User: What is the target, and where does the nanobody sit on it?

Target sequence: MKKMQGFTNLFSTVNSHTDNDWVYTKMDKWEEEPGNAIFYLISEEEIDDLEEDDKTVENSAGELIPKSLEKENVETWLDVQTLQAIFEVIQKKVTAPDNDILIRAINHYREYDDFMEG

Starting nanobody (VHH): DVQLVESGGGLVQAGGSLRLSCAASGFTFSKNKMYWGRQAPGKGREWVSFIFSKSDYTAYASSVKGRFTISRDNAKNTLYLQMNNLKPEDTALYYCAKNEIISKKPRQSWGQGTQVTVSS

Predicted complex (target, then binder):
Amino acid sequence: MKKMQGFTNLFSTVNSHTDNDWVYTKMDKWEEEPGNAIFYLISEEEIDDLEEDDKTVENSAGELIPKSLEKENVETWLDVQTLQAIFEVIQKKVTAPDNDILIRAINHYREYDDFMEG
Amino acid sequence: DVQLVESGGGLVQAGGSLRLSCAASGFTFSKNKMYWGRQAPGKGREWVSFIFSKSDYTAYASSVKGRFTISRDNAKNTLYLQMNNLKPEDTALYYCAKNEIISKKPRQSWGQGTQVTVSS
């Protein structure tokens, strides 16, 4: 799995990623301070392998996460393809979007299941 | 109880067309991103296309772009794949899918699939 510190690192990592893996985060940190949130890129195969080795634990939302991340209580946030689509839609409407508009676009999608348009 | 039922497959000559349908039930179809995938004999599943809940974003694998068109009818809870200019390498089991939580993990739920066979 890959750890991404802060939104800028998430953005650059997601834009170059080719597989549709899942991004996990601490939801309270994302809500409180999204620019400095921590993200983890974890594949379905990685979770399956950890589960087979008894190295998973349930988070407070009832989801299986790596046991090594238990104290962080990370949750499934968004998959890579959804993030790429959100960024692409905004980038077509706004020249050189900053992190603030990208974060708002993510929050809009998560609330409405729909894209924010510029 | 999610159910996805694909139809519209068959045997077709290269260069021909088929339209696949996926009837969905057991979830709020209009709020879900939907996928078409395929699995050729002896190969892993590959992503073909996806469409967001309001048809406002679509994407295609490079091997099908320009030939396949994904669409949805939210009033009928139905997903479609229009396949044009079919090639023998398009021969596969085609299935529709959605993301969900299965056994406490993010996964895709998919139907049984519909067979597409393209003869040269």
């Amino acid at each position: 799995m890959k750890k991404m510190q802060g939104f800028t690192n998430l953005f650059s990592t997601v834009n170059s990623h080719t597989d549709n893996d899942w991004v996990y985060t601490k939801m309270d940190k994302w809500e409180e301070e999204p620019g400095n949130a921590i993200f983890y890129l974890i594949s379905e195969e990685e979770i399956d392998d950890l589960e087979e080795d008894d190295k998973t634990v349930e988070n407070s939302a009832g989801e299986l996460i790596p046991k090594s991340l238990e104290k962080e209580n990370v949750e499934t946030w968004l998959d890579v393809q959804t993030l790429q689509a959100i960024f692409e839609v905004i980038q077509k409407k706004v020249t050189a979007p900053d992190n603030d508009i990208l974060i708002r676009a993510i929050n809009h999608y998560r609330e409405y299941d729909d894209f924010m348009e510029g | 109880d999610v159910q996805l039922v694909e139809s519209g497959g068959g045997l077709v000559q290269a260069g021909g067309s088929l339209r696949l349908s996926c009837a969905a039930s057991g979830f709020t179809f209009s709020k879900n991103k939907m996928y078409w995938g395929r699995q050729a004999p002896g190969k892993g599943r590959e992503w073909v296309s996806f469409i967001f809940s309001k048809s406002d974003y679509t994407a295609y694998a490079s091997s099908v772009k320009g030939r396949f068109t994904i669409s949805r009818d939210n009033a009928k809870n139905t997903l479609y794949l229009q396949m044009n200019n079919l090639k023998p390498e398009d021969t596969a089991l085609y299935y529709c899918a959605k993301n969900e939580i299965i056994s406490k993990k993010p996964r895709q739920s998919w139907g049984q699939g519909t067979q597409v066979t393209v003869s040269s």

Model: The target is a DUF7716 domain-containing protein from Gammaproteobacteria, possibly just one domain of it. Its site combines acidic residues, including D48, E51, E58 and D113, with nonpolar surfaces such as W22, L64 and F115. All structures and binding effects here are computed predictions, not measurements. Numbering is sequential along each chain, without an antibody scheme.

User: Taking the best design so far as each variant's parent, what does S to N at binder position 53 do?

Model: Predicted binding is about the same, so the parent stays. Either side chain at this CDR2 position can hydrogen-bond to the backbone of target D113.

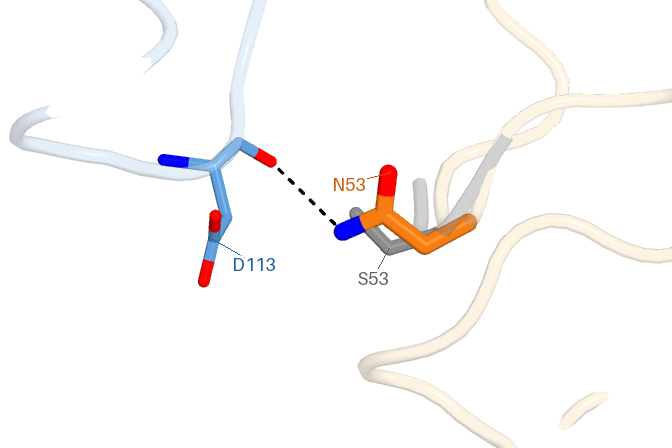
S to N at position 53 beside target D113, with the old side chain gray, the new one orange and target residues blue. These views use one predicted model apiece and draw its polar contacts as dashes; some don't hold up in repeat predictions, and the text doesn't count them.

User: What about N to R at position 99?

Model: The modelled interaction gets weaker. In CDR3, N99 rests against target W22, whereas the arginine variant cannot be placed reliably. The long side chain may not fit.

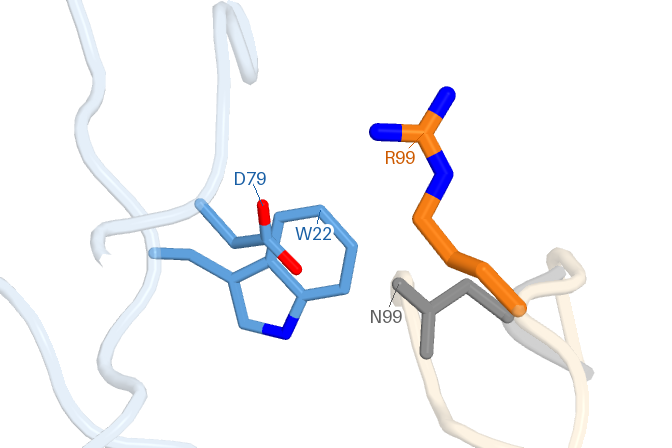
N to R at position 99, with target W22 and D79.

User: And K to D at position 31?

Model: This variant is predicted to bind more tightly and becomes the parent. K31 in CDR1 only grazes target D113, and aspartate makes no lasting contact, so the benefit seems indirect. The binder shifts: its W47 meets target Q81, its N99 hydrogen-bonds to target D79, and its Q108 backbone bonds to target E44. Binder Y35, F52 and D56 give up some contact.

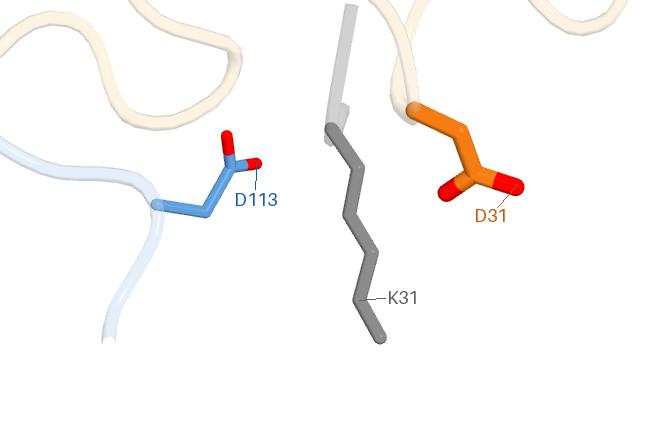
K to D at position 31, with target D113.

User: How does Q to I at position 108 fare?

Model: It is predicted to bind more weakly. Isoleucine keeps this CDR3 residue's backbone bond to target E44 but cannot reproduce glutamine's hydrogen bonds to target N20 and Q81. The binder also moves, breaking the bond from its N99 to target D79.

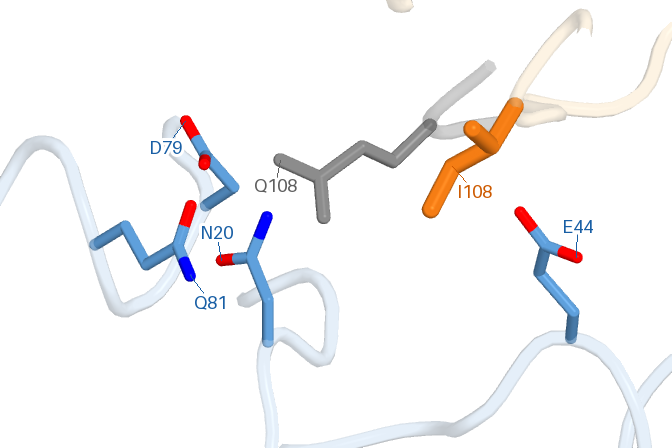
Q to I at position 108, with target N20, E44, D79 and Q81.

User: What happens with P to N at position 106?

Model: The modelled interaction gets much weaker. This CDR3 proline nestles against target W22, Y24 and T76, while asparagine leaves the binder without a dependable pose. Proline probably supplies both a nonpolar surface and a constrained loop shape.

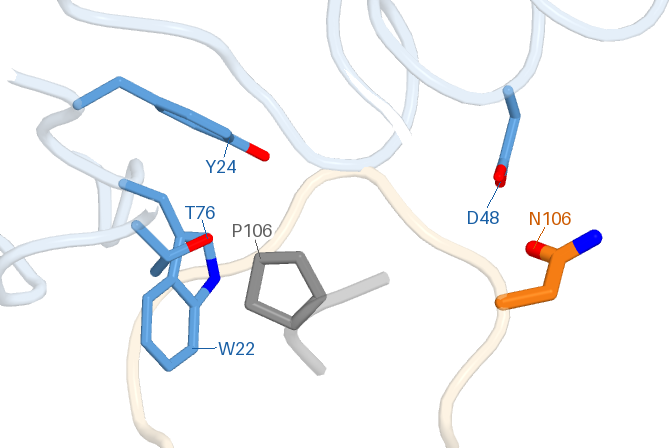
P to N at position 106, overlaid on the parent's pose, with target W22, Y24, D48 and T76.

User: And F to M at position 52?

Model: Predicted binding hardly changes, and phenylalanine stays. Its ring, in CDR2, lies against target Y109, D113, D114 and F115. Methionine keeps only the D113 and F115 contacts, yet this flexible hydrophobic side chain apparently suffices.

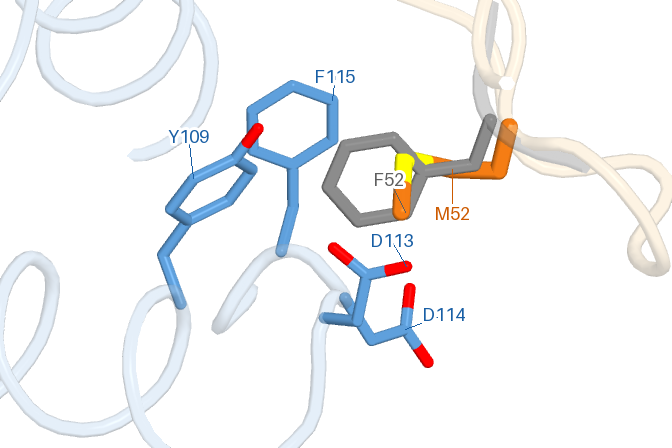
F to M at position 52, with target Y109, D113, D114 and F115.

User: What does K to R at position 105 do?

Model: The variant is predicted to bind far more weakly. Either CDR3 residue forms salt bridges with target D48 and E51 and touches target I47 and L64. Only the packing against E51 disappears, which does not readily explain so large a drop.

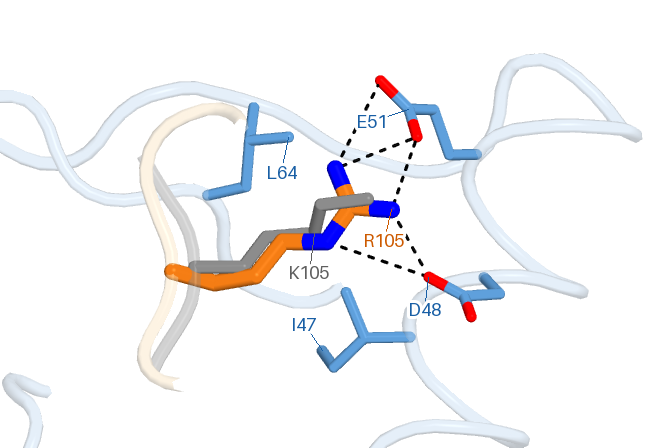
K to R at position 105, with target I47, D48, E51 and L64.

User: How about Q to L at position 108?

Model: The modelled interaction holds roughly steady, so glutamine is retained. The pose shifts, and leucine loses the bonds to target N20, Q81 and E44. Because it keeps less contact than isoleucine yet fares better, lost hydrogen bonds alone cannot explain the isoleucine result.

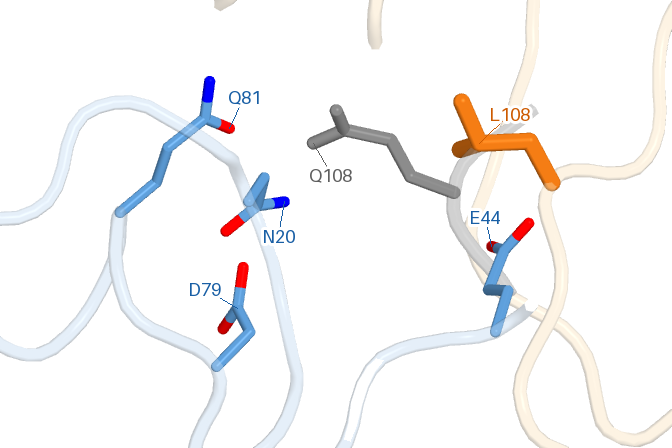
Q to L at position 108, with target N20, E44, D79 and Q81.

User: And N to G at position 99?

Model: Much weaker binding is predicted. Glycine removes the side chain that touches target W22 and bonds to target D79, and no reliable pose emerges. Together with arginine's result, this suggests a need for a compact polar side chain.

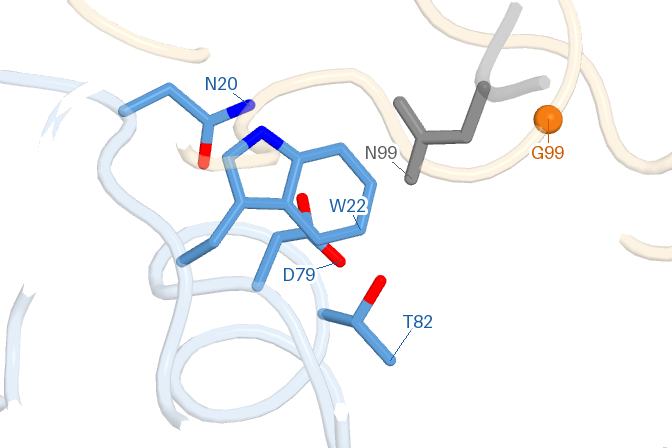
N to G at position 99, overlaid on the parent's pose, with target N20, W22, D79 and T82.

User: What about K to R at position 104?

Model: Predicted binding is essentially unchanged, and lysine stays. Arginine preserves this CDR3 position's salt bridge to target E58, along with its packing and backbone hydrogen bond to target L64.

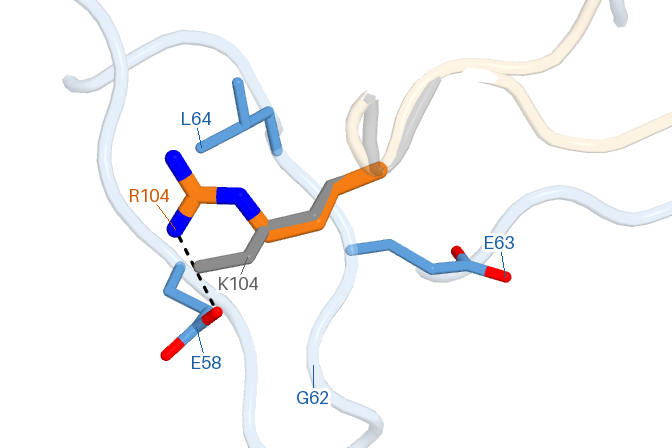
K to R at position 104, with target E58, G62, E63 and L64.

User: And K to G at position 104?

Model: Here the modelled interaction gets weaker. The backbone bond to target L64 survives, but the side-chain packing and the salt bridge to target E58 vanish, and the binder shifts. The backbone alone seems insufficient.

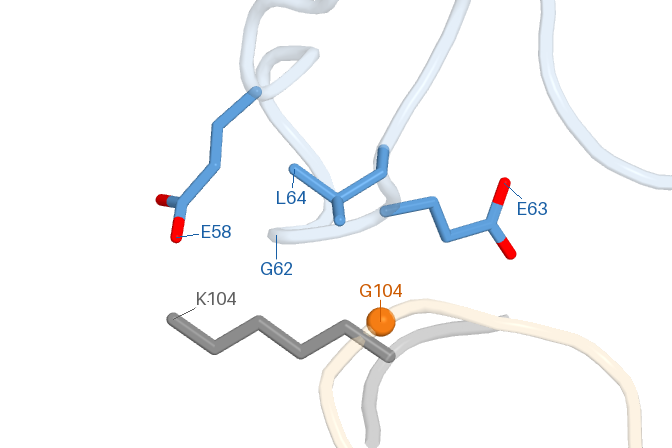
K to G at position 104, with target E58, G62, E63 and L64.

User: How does A to Y at position 59 fare?

Model: The modelled interaction gets stronger, making this variant the parent. Alanine in CDR2 touches only target F115. Tyrosine also reaches target V89 and E117, and hydrogen-bonds to target D114 and the F115 backbone, plausibly filling unused space. The binder's framework adds hydrogen bonds too, from W47, the Y60 backbone and Y95 to target E88, K92 and Q81, respectively.

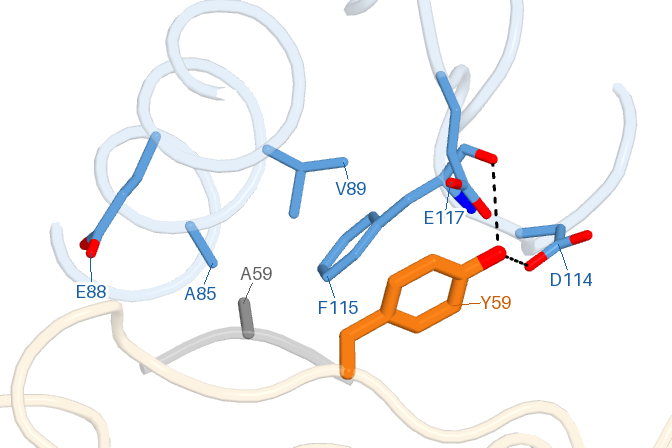
A to Y at position 59, with target A85, E88, V89, D114, F115 and E117.

User: What happens with Y to F at position 59?

Model: It is predicted to bind much more weakly. The ring still meets target V89 and F115, but the hydrogen bonds to target D114 and F115 are gone, as is the salt bridge from binder K33 to target D113. Tyrosine's hydroxyl likely anchors this arrangement.

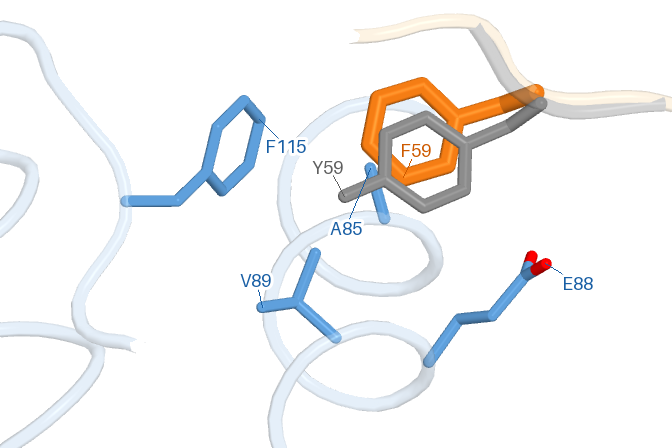
Y to F at position 59, with the parent overlaid on the new pose beside target A85, E88, V89 and F115.

User: And K to N at position 104?

Model: The modelled interaction becomes far weaker. Asparagine keeps the backbone bond to target L64 and bonds to the backbone of target G62, but loses lysine's packing and its salt bridge to target E58. All the substitutions here point toward a long, positive side chain.

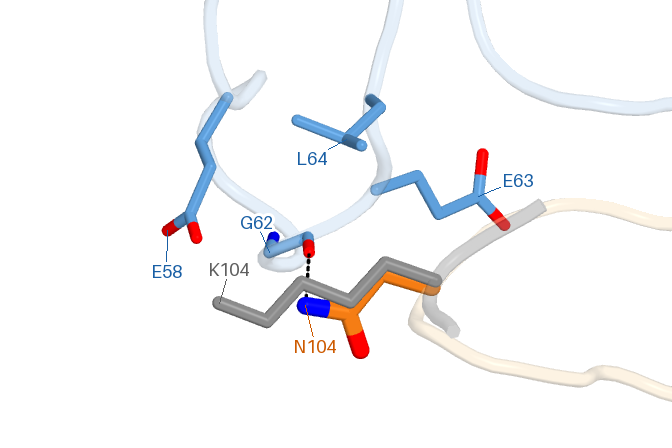
K to N at position 104, with target E58, G62, E63 and L64.

User: What does F to Y at position 52 do?

Model: Predicted binding weakens sharply. Of phenylalanine's partners, target Y109, D113, D114 and F115, only F115 remains, and binder Y59 loses its bond to that residue's backbone. Since methionine is tolerated in an earlier parent, the trouble may be accommodating a hydroxyl on a rigid ring.

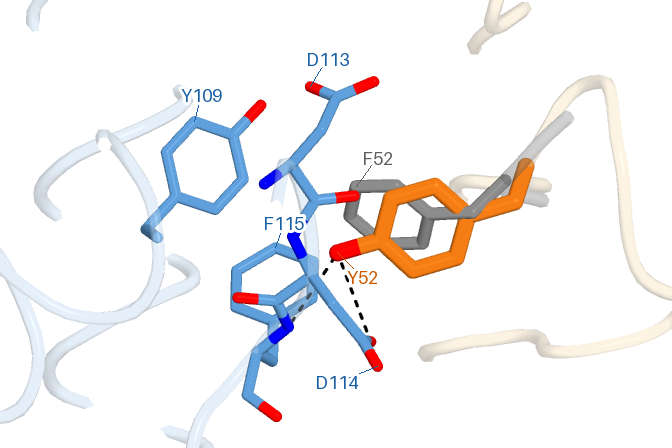
F to Y at position 52, with target Y109, D113, D114 and F115.

User: How about D to G at position 56?

Model: This variant is predicted to bind more tightly and is carried forward. Neither residue at this CDR2 position contacts the target consistently, so contacts offer no explanation. Removing negative charge near an acidic surface, or freeing the loop, might help.

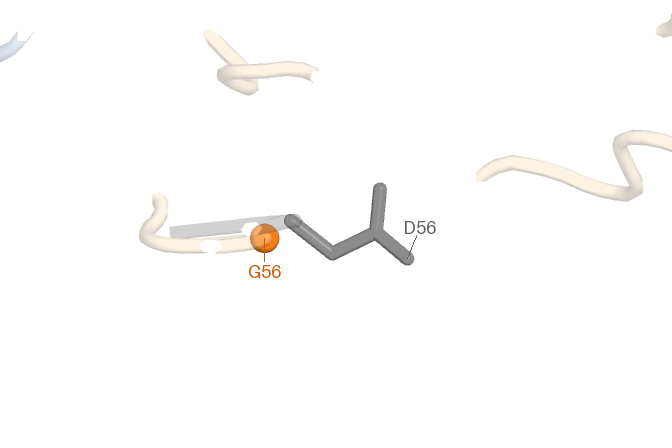
D to G at position 56, with no target residue close enough to draw.

User: Which design is best overall?

Model: It combines K to D at position 31, A to Y at position 59 and D to G at position 56. Its interface is modelled confidently, and it is predicted to bind far more tightly than the start.

Its sequence: DVQLVESGGGLVQAGGSLRLSCAASGFTFSDNKMYWGRQAPGKGREWVSFIFSKSGYTYYASSVKGRFTISRDNAKNTLYLQMNNLKPEDTALYYCAKNEIISKKPRQSWGQGTQVTVSS

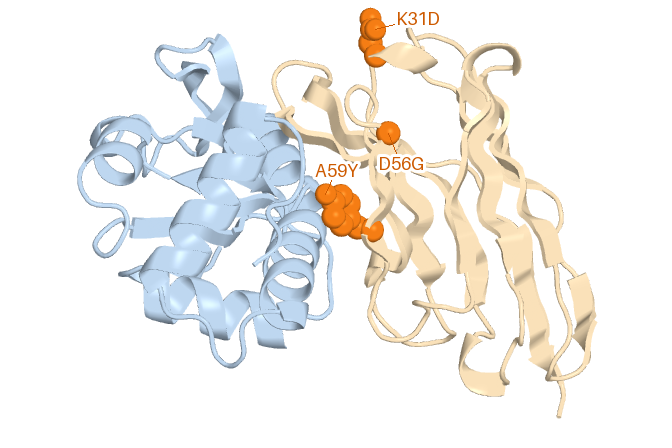
The whole final complex, with the target pale blue, the binder pale orange and side chains differing from the start as orange spheres.

User: What does this target want from a binder?

Model: The predictions favor a CDR3 that combines positive charge with close fit: lysine or arginine at 104 for target E58, and lysine at 105 for target D48 and E51. Binder N99 and P106 suit the surface around target W22. Near target F115, they favor tyrosine at 59, with its hydroxyl, and hydrophobic phenylalanine or methionine at 52. Binder D31 and G56 appear to help indirectly.

They disfavor shortening 104, replacing N99 with glycine or arginine, and placing asparagine at 106 or isoleucine at 108. Even conservative substitutions need care, since arginine at 105, phenylalanine at 59 and tyrosine at 52 each greatly weaken predicted binding.